The target is a BrnT family toxin.

Target sequence: MGETVIHGRFEWDKEKEMLNMKKHGISFEEILPMFDDPLFWEREDFIHSSLDEIRYIGTAKVNGFAVIVSSYTERERIRIISARASTKEEERFYEQWCKQFYN

Starting binder sequence: MTREELKKLSLEELKALAAKYQQQGVRKAYEAGSKGKSPEAVAALAREVDKDGKTYLKQIAKAREGKEKAIDILIDIILSMQ

Co-folded model of the target and the binder:
Amino acid sequence: MGETVIHGRFEWDKEKEMLNMKKHGISFEEILPMFDDPLFWEREDFIHSSLDEIRYIGTAKVNGFAVIVSSYTERERIRIISARASTKEEERFYEQWCKQFYN
Amino acid sequence: MTREELKKLSLEELKALAAKYQQQGVRKAYEAGSKGKSPEAVAALAREVDKDGKTYLKQIAKAREGKEKAIDILIDIILSMQ
């Protein structure tokens, strides 16, 4: 049985965070700044979305250097489901995506 | 696929098809980035991946009470990605 962590405008299942740390080496608390990145790239997760709850995938930078890919949904708060480091391909894409905003 | 053909699919089949087209768009954006295409070209491809995302999210929220409307919106999105 999982405990829900409440952290400001965010929430998550503590057991899911523990599994994420084991699998990806990343806690949900440490990636929260990605949601303040003005260059955040969000898209719908069609496979995992339902008519009752839409799930998203986001790509953004944390603390100016780590590009993170996260899965989350929105309830009253943003509920984090998973997070991982980007692949090199994703990182290269994200860097080009960002350059359009610094013409 | 035509709208008539898409209307014959189940919700799960429509979601899988939308994911397929989205993944094709994502691959194009990633490849453009890896090949060093201009930021403008990469951004255009990235925006095509979810060009109606904000609209779809709003309409899905409205359609939580109406499955048929949500399916129609999903079909519209699939058609836009073909």

Every structure and binding outcome here comes from computation, not measurement.

## Candidate 1: Lys15, Leu57 and Arg64

Giving the binder isoleucine in place of Lys15, valine in place of Leu57 and lysine in place of Arg64 is likely a major setback relative to the template, the best design so far (here, the start). Lys15 normally hydrogen-bonds to the target backbone at Ile47 and Ser49, and Leu57 rests against target Ile54 and Tyr56, while Arg64 has no steady partner. The candidate has no reliable bound pose, so we can only infer that losing the lysine's hydrogen bonds or the leucine's reach matters.

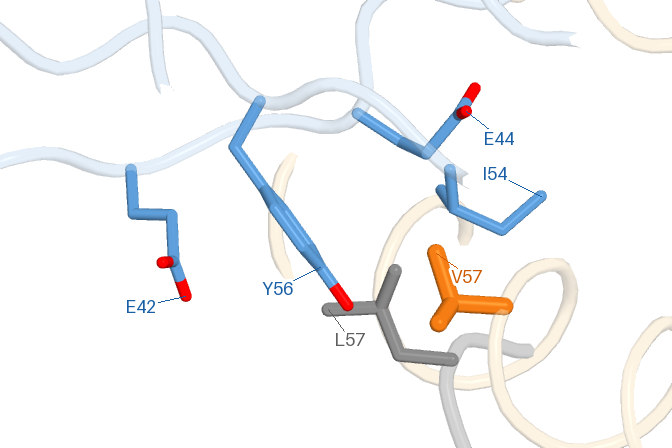
Valine (orange) in place of binder Leu57 (gray), with target Glu42, Glu44, Ile54 and Tyr56 in blue. These views use one predicted model apiece and draw its polar contacts as dashes; the text counts only contacts that most of the models share.

## Candidate 2: Ala19, Ala46 and Asp50

Consider glutamate in place of Ala19, valine in place of Ala46 and glutamate in place of Asp50. This candidate is predicted to bind far more weakly than the template. Before mutation, Ala19 meets target Ile47, Ala46 nestles among target Trp41, Phe93 and Trp97, and Asp50 grazes target Glu42 and Arg43. The new contacts are uncertain, but a charge beside isoleucine or a branched side chain among aromatic rings could be costly.

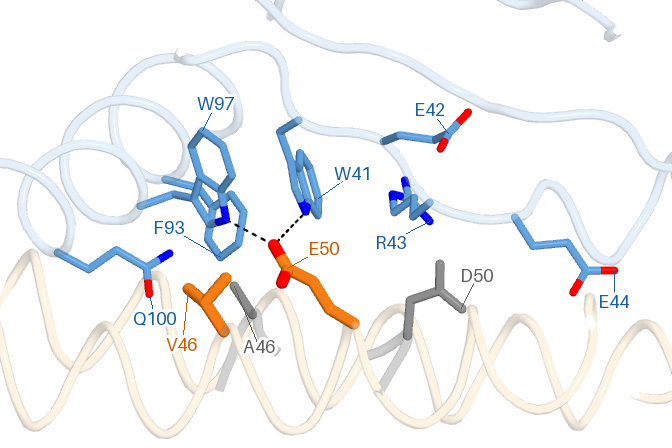
Valine in place of binder Ala46 and glutamate in place of Asp50, with target Trp41, Glu42, Arg43, Phe93 and Trp97.

## Candidate 3: Asp50

Versus the template, the candidate with histidine in place of Asp50 is predicted to be about as good a binder. Histidine reaches target Trp41 and Glu42 and hydrogen-bonds to the latter's backbone, but the backbone hydrogen bond from binder Lys37 to target Gln96 disappears. Gain and loss may cancel, and the template stays.

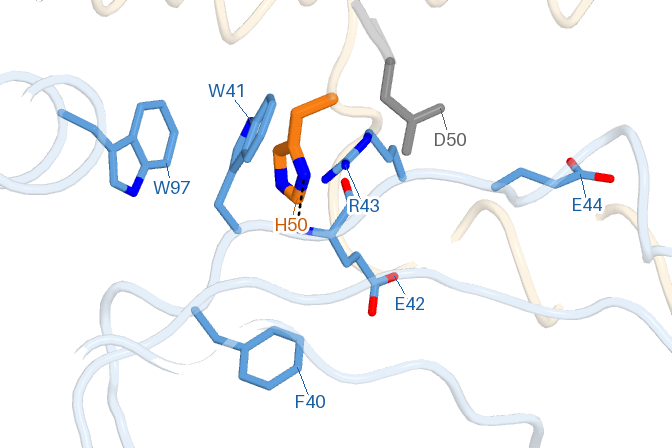
Histidine in place of binder Asp50, with target Trp41, Glu42 and Arg43.

## Candidate 4: Tyr30 and Asp50

Once we put alanine in place of Tyr30 and glutamate in place of Asp50, binding is expected to decrease sharply. The tyrosine lies against target Glu89, Glu90 and Phe93, a surface that a methyl group could hardly cover. Still, no trustworthy pose emerges, and Glu50, also present in candidate 2, may share the blame.

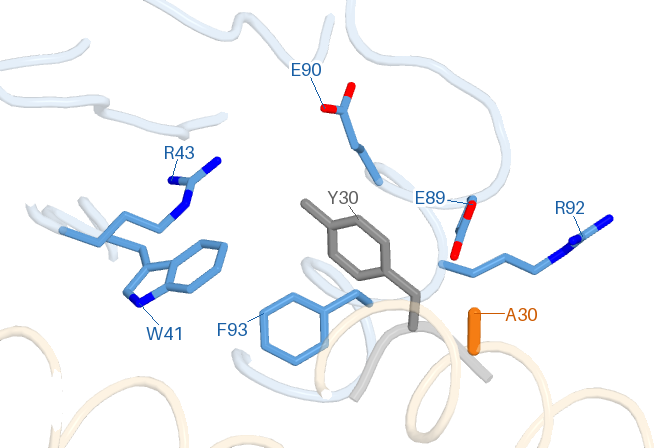
Alanine in place of binder Tyr30, with target Glu89, Glu90 and Phe93.

## Candidate 5: Ala46, Arg64 and Lys67

With valine in place of Ala46, serine in place of Arg64 and glutamate in place of Lys67, the binder is expected to bind less tightly. Valine may again crowd the target's aromatic cluster, and the contact between binder Lys67 and target Leu51 is also at risk. The complex is too uncertain to confirm either idea.

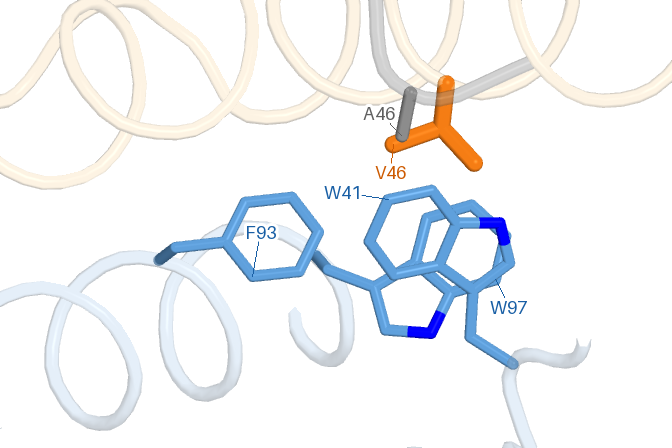
Valine in place of binder Ala46, with target Trp41, Phe93 and Trp97.

## Candidate 6: Ser34, Lys37 and Ala46

Combining tyrosine in place of Ser34, asparagine in place of Lys37 and aspartate in place of Ala46 is likely a severe setback. In the template, Ser34 hydrogen-bonds to target Arg92, as the Lys37 backbone does to target Gln96. The candidate cannot be placed reliably. Burying a carboxylate among aromatic rings strips it of water, which makes Asp46 a plausible but unproven cause.

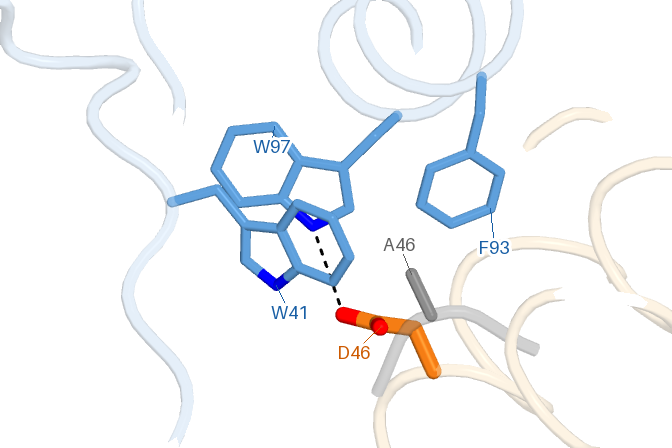
Aspartate in place of binder Ala46, with target Trp41, Phe93 and Trp97.

## Candidate 7: Glu40

Take phenylalanine in place of Glu40. This candidate is predicted to bind much more weakly than the template. Glu40, in the binder's third helix, makes no consistent contact with the target, and the mutant has no dependable pose. The contacts do not explain this result.

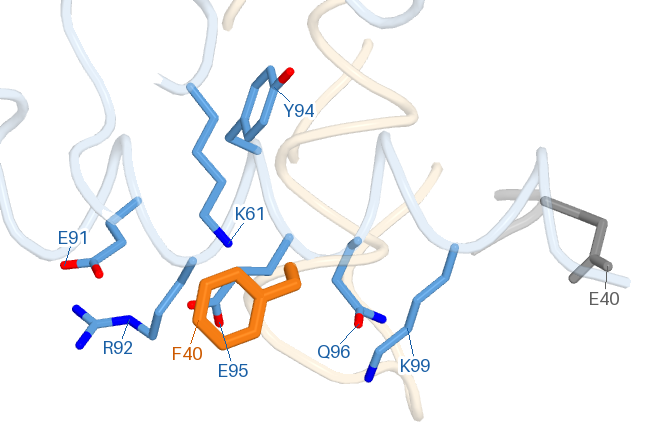
Phenylalanine in place of binder Glu40, laid onto the template's pose, with target Glu95, Gln96 and Lys99.

## Candidate 8: Ala46 and Arg64

Versus the template, the candidate with leucine in place of Ala46 and valine in place of Arg64 is predicted to be by far the weaker binder. Its contacts are unresolved, but leucine may overfill the space between the target's rings. Every replacement of Ala46 so far accompanies a loss, although always alongside other mutations. The start remains the template.

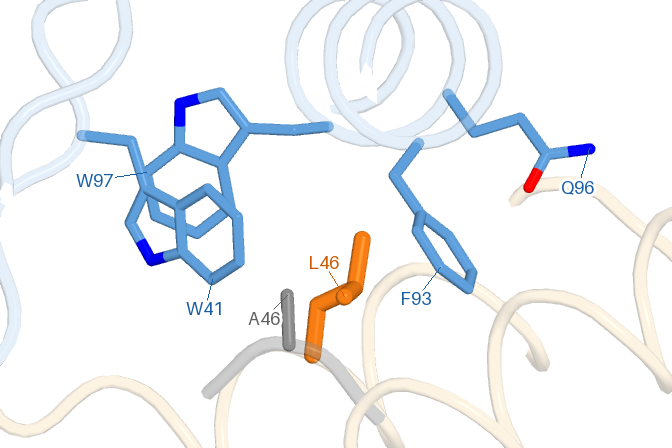
Leucine in place of binder Ala46, with target Trp41, Phe93, Gln96 and Trp97.

## Candidate 9: Gly33 and Leu57

Once we put alanine in place of Gly33 and methionine in place of Leu57, binding is expected to increase. Glycine only skims target Arg92, Phe93 and Gln96, whereas alanine settles against the last two. Met57 makes no steady contact here, unlike the leucine it replaces. Alanine's added methyl and greater helix propensity offer a reasonable explanation, though neither mutation is tested alone. Both enter the template.

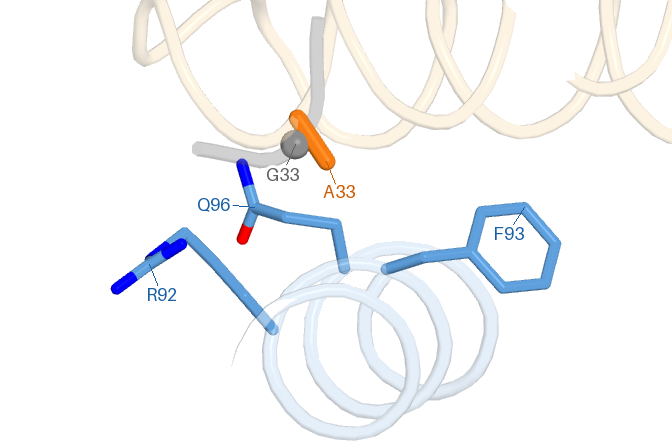
Alanine in place of binder Gly33, with target Arg92, Phe93 and Gln96.

## Candidate 10: Asp50

With glutamine in place of Asp50, the binder is expected to bind about as tightly as the template. The longer, neutral side chain touches target Trp41 and hydrogen-bonds to the backbone of target Glu42. As with histidine, closer contact brings no clear benefit, perhaps because the new bond merely replaces one to water. The template is unchanged.

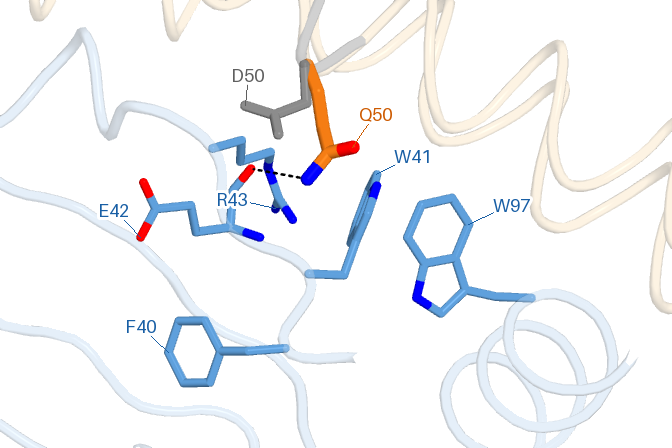
Glutamine in place of binder Asp50, with target Trp41, Glu42 and Arg43.

## Candidate 11: Lys37, Asp50 and Ile77

Combining glutamate in place of Lys37, glutamine in place of Asp50 and leucine in place of Ile77 is likely an improvement. Glu37 keeps the backbone hydrogen bond to target Gln96, Gln50 repeats the contacts just described, and Leu77 meets target Phe46 as isoleucine does, while binder Leu74 loses touch with that ring. Since Gln50 alone makes little difference, the gain presumably involves the other mutations or the combination. All three carry forward.

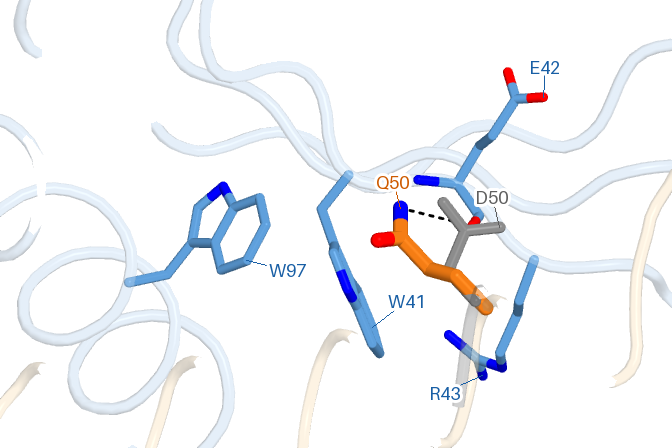
Glutamine in place of binder Asp50, with target Trp41, Glu42, Arg43 and Trp97.

## Candidate 12: Ala33

Consider glutamine in place of Ala33. This candidate is predicted to bind more weakly than the template. Glutamine keeps contact with target Gln96 but trades target Phe93 for Arg92, and binder Val26 loses target Arg43. A compact nonpolar group seems to suit this spot better than either glycine or a long polar side chain, and Ala33 stays.

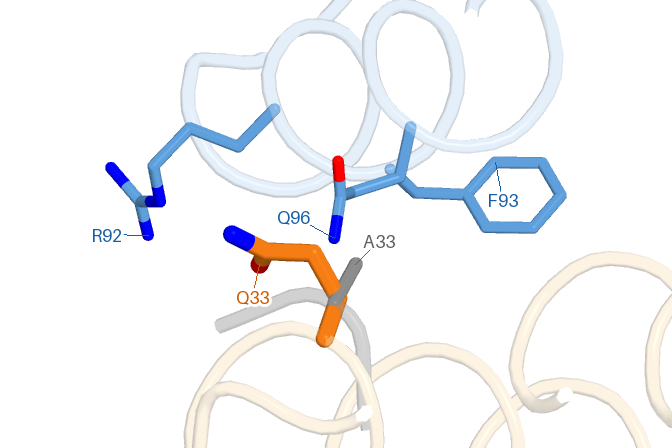
Glutamine in place of binder Ala33, with target Arg92, Phe93 and Gln96.

## Candidate 13: Ala16 and Tyr30

Versus the template, the candidate with methionine in place of Ala16 and histidine in place of Tyr30 is modelled as the weaker binder. Methionine makes fuller contact with target Ile47, while histidine retains target Glu89 and Phe93 but loses Glu90. Binder Lys15 also stops leaning on target Ile47, and binder Gln22 and Val26 part from target Arg43. The smaller ring or crowding by methionine could be responsible, and neither mutation is kept.

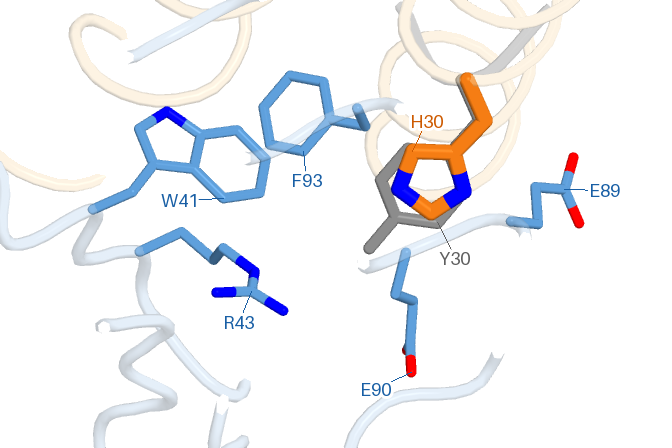
Histidine in place of binder Tyr30, with target Glu89, Glu90 and Phe93.

## Candidate 14: Gly66

Once we put aspartate in place of Gly66, binding is expected to increase greatly. Neither residue makes steady contact with the target from this loop. Elsewhere, however, the backbone of binder Lys54 gains a hydrogen bond to target Glu44, and binder Ala70 meets target Leu51. The effect appears indirect: aspartate is less flexible than glycine and may steady the loop between the fourth and fifth helices. Asp66 joins the template.

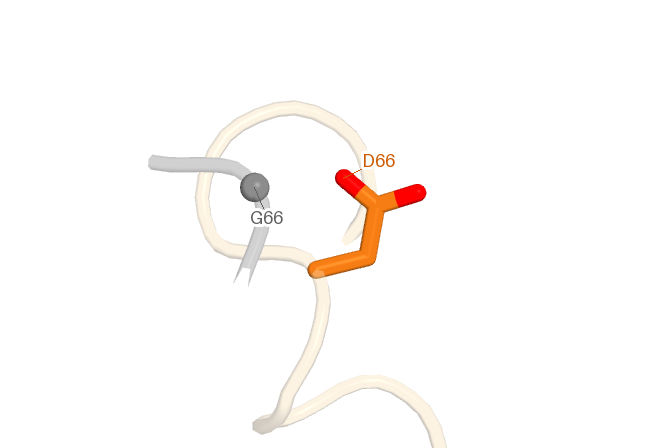
Aspartate in place of binder Gly66, with no target residue near enough to draw.

## Candidate 15: Ala29, Glu40 and Lys54

With phenylalanine in place of Ala29, tyrosine in place of Glu40 and leucine in place of Lys54, the binder is expected to bind far less tightly. Phe29 adds target Trp41 to its contact with target Phe93, and Tyr40 rests on target Gln100. Leu54 stays at the interface but lacks the lysine's salt bridges to target Glu42 and Glu74 and its backbone hydrogen bond to target Glu44. Binder Ala46 also loses a backbone hydrogen bond to target Trp41.

Removing a positive charge from this acidic patch is a plausible cause, but candidate 7 makes an aromatic residue at position 40 suspect too. The template stands.

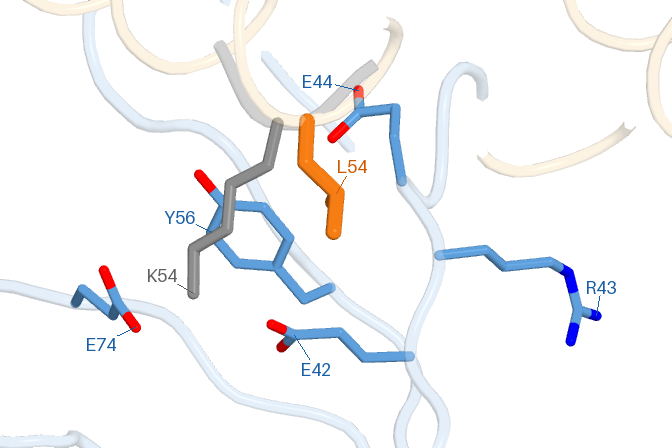
Leucine in place of binder Lys54, with target Glu42, Glu44, Tyr56 and Glu74.

## Candidate 16: Met57

Lysine in place of Met57 is likely a setback. In the current template, methionine lies against target Glu44, Phe46 and Ile54. Lysine instead contacts target Ile54 and Tyr56 and forms a salt bridge with target Glu74. Meanwhile, binder Lys54 loses its salt bridge to target Glu42 and its backbone hydrogen bond to target Glu44, and binder Glu65 approaches the like charge of target Asp52. The new ion pair seems to cost more than it contributes, and Met57 is retained.

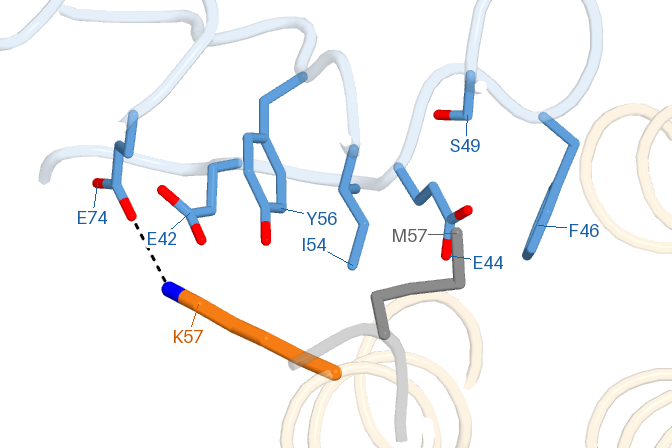
Lysine in place of binder Met57, with target Glu44, Phe46, Ile54, Tyr56 and Glu74.

## What the predictions favor

The best design is candidate 14, which is predicted to bind far better than the start. It carries the new residues Ala33, Glu37, Gln50, Met57, Asp66 and Leu77.

Final binder sequence: MTREELKKLSLEELKALAAKYQQQGVRKAYEAASKGESPEAVAALAREVQKDGKTYMKQIAKAREDKEKAIDILIDLILSMQ

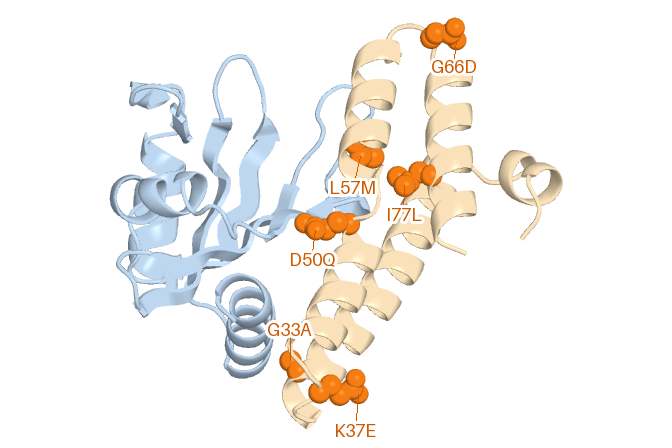
The final complex, with the target pale blue, the binder pale orange and side chains that differ from the start as orange spheres.

Around target Trp41, Phe93 and Trp97, the predictions favor small nonpolar side chains at binder positions 33 and 46, supported by Ala29, Val42, Ala43 and Val49, with the broad ring of Tyr30 alongside. At target Phe46, Ile47, Leu51 and Ile54, they favor hydrophobic cover, supplied by binder Leu11, Ala18, Ala19, Met57, Ala70 and Leu77.

The preferred design also hydrogen-bonds to the target's backbone through binder Lys15, Gln22 and Gln50, although position 50 accepts aspartate or histidine about as well. Binder Lys54 provides a positive charge for target Glu42 and Glu74. Away from the contact surface, aspartate is strongly favored over glycine at binder position 66.

Single mutations in the binder argue against glutamine at 33, phenylalanine at 40 and lysine at 57. Combined mutations suggest, less firmly, avoiding bulk or charge at 46, a smaller side chain at 30, and nonpolar replacements for Lys15 and Lys54.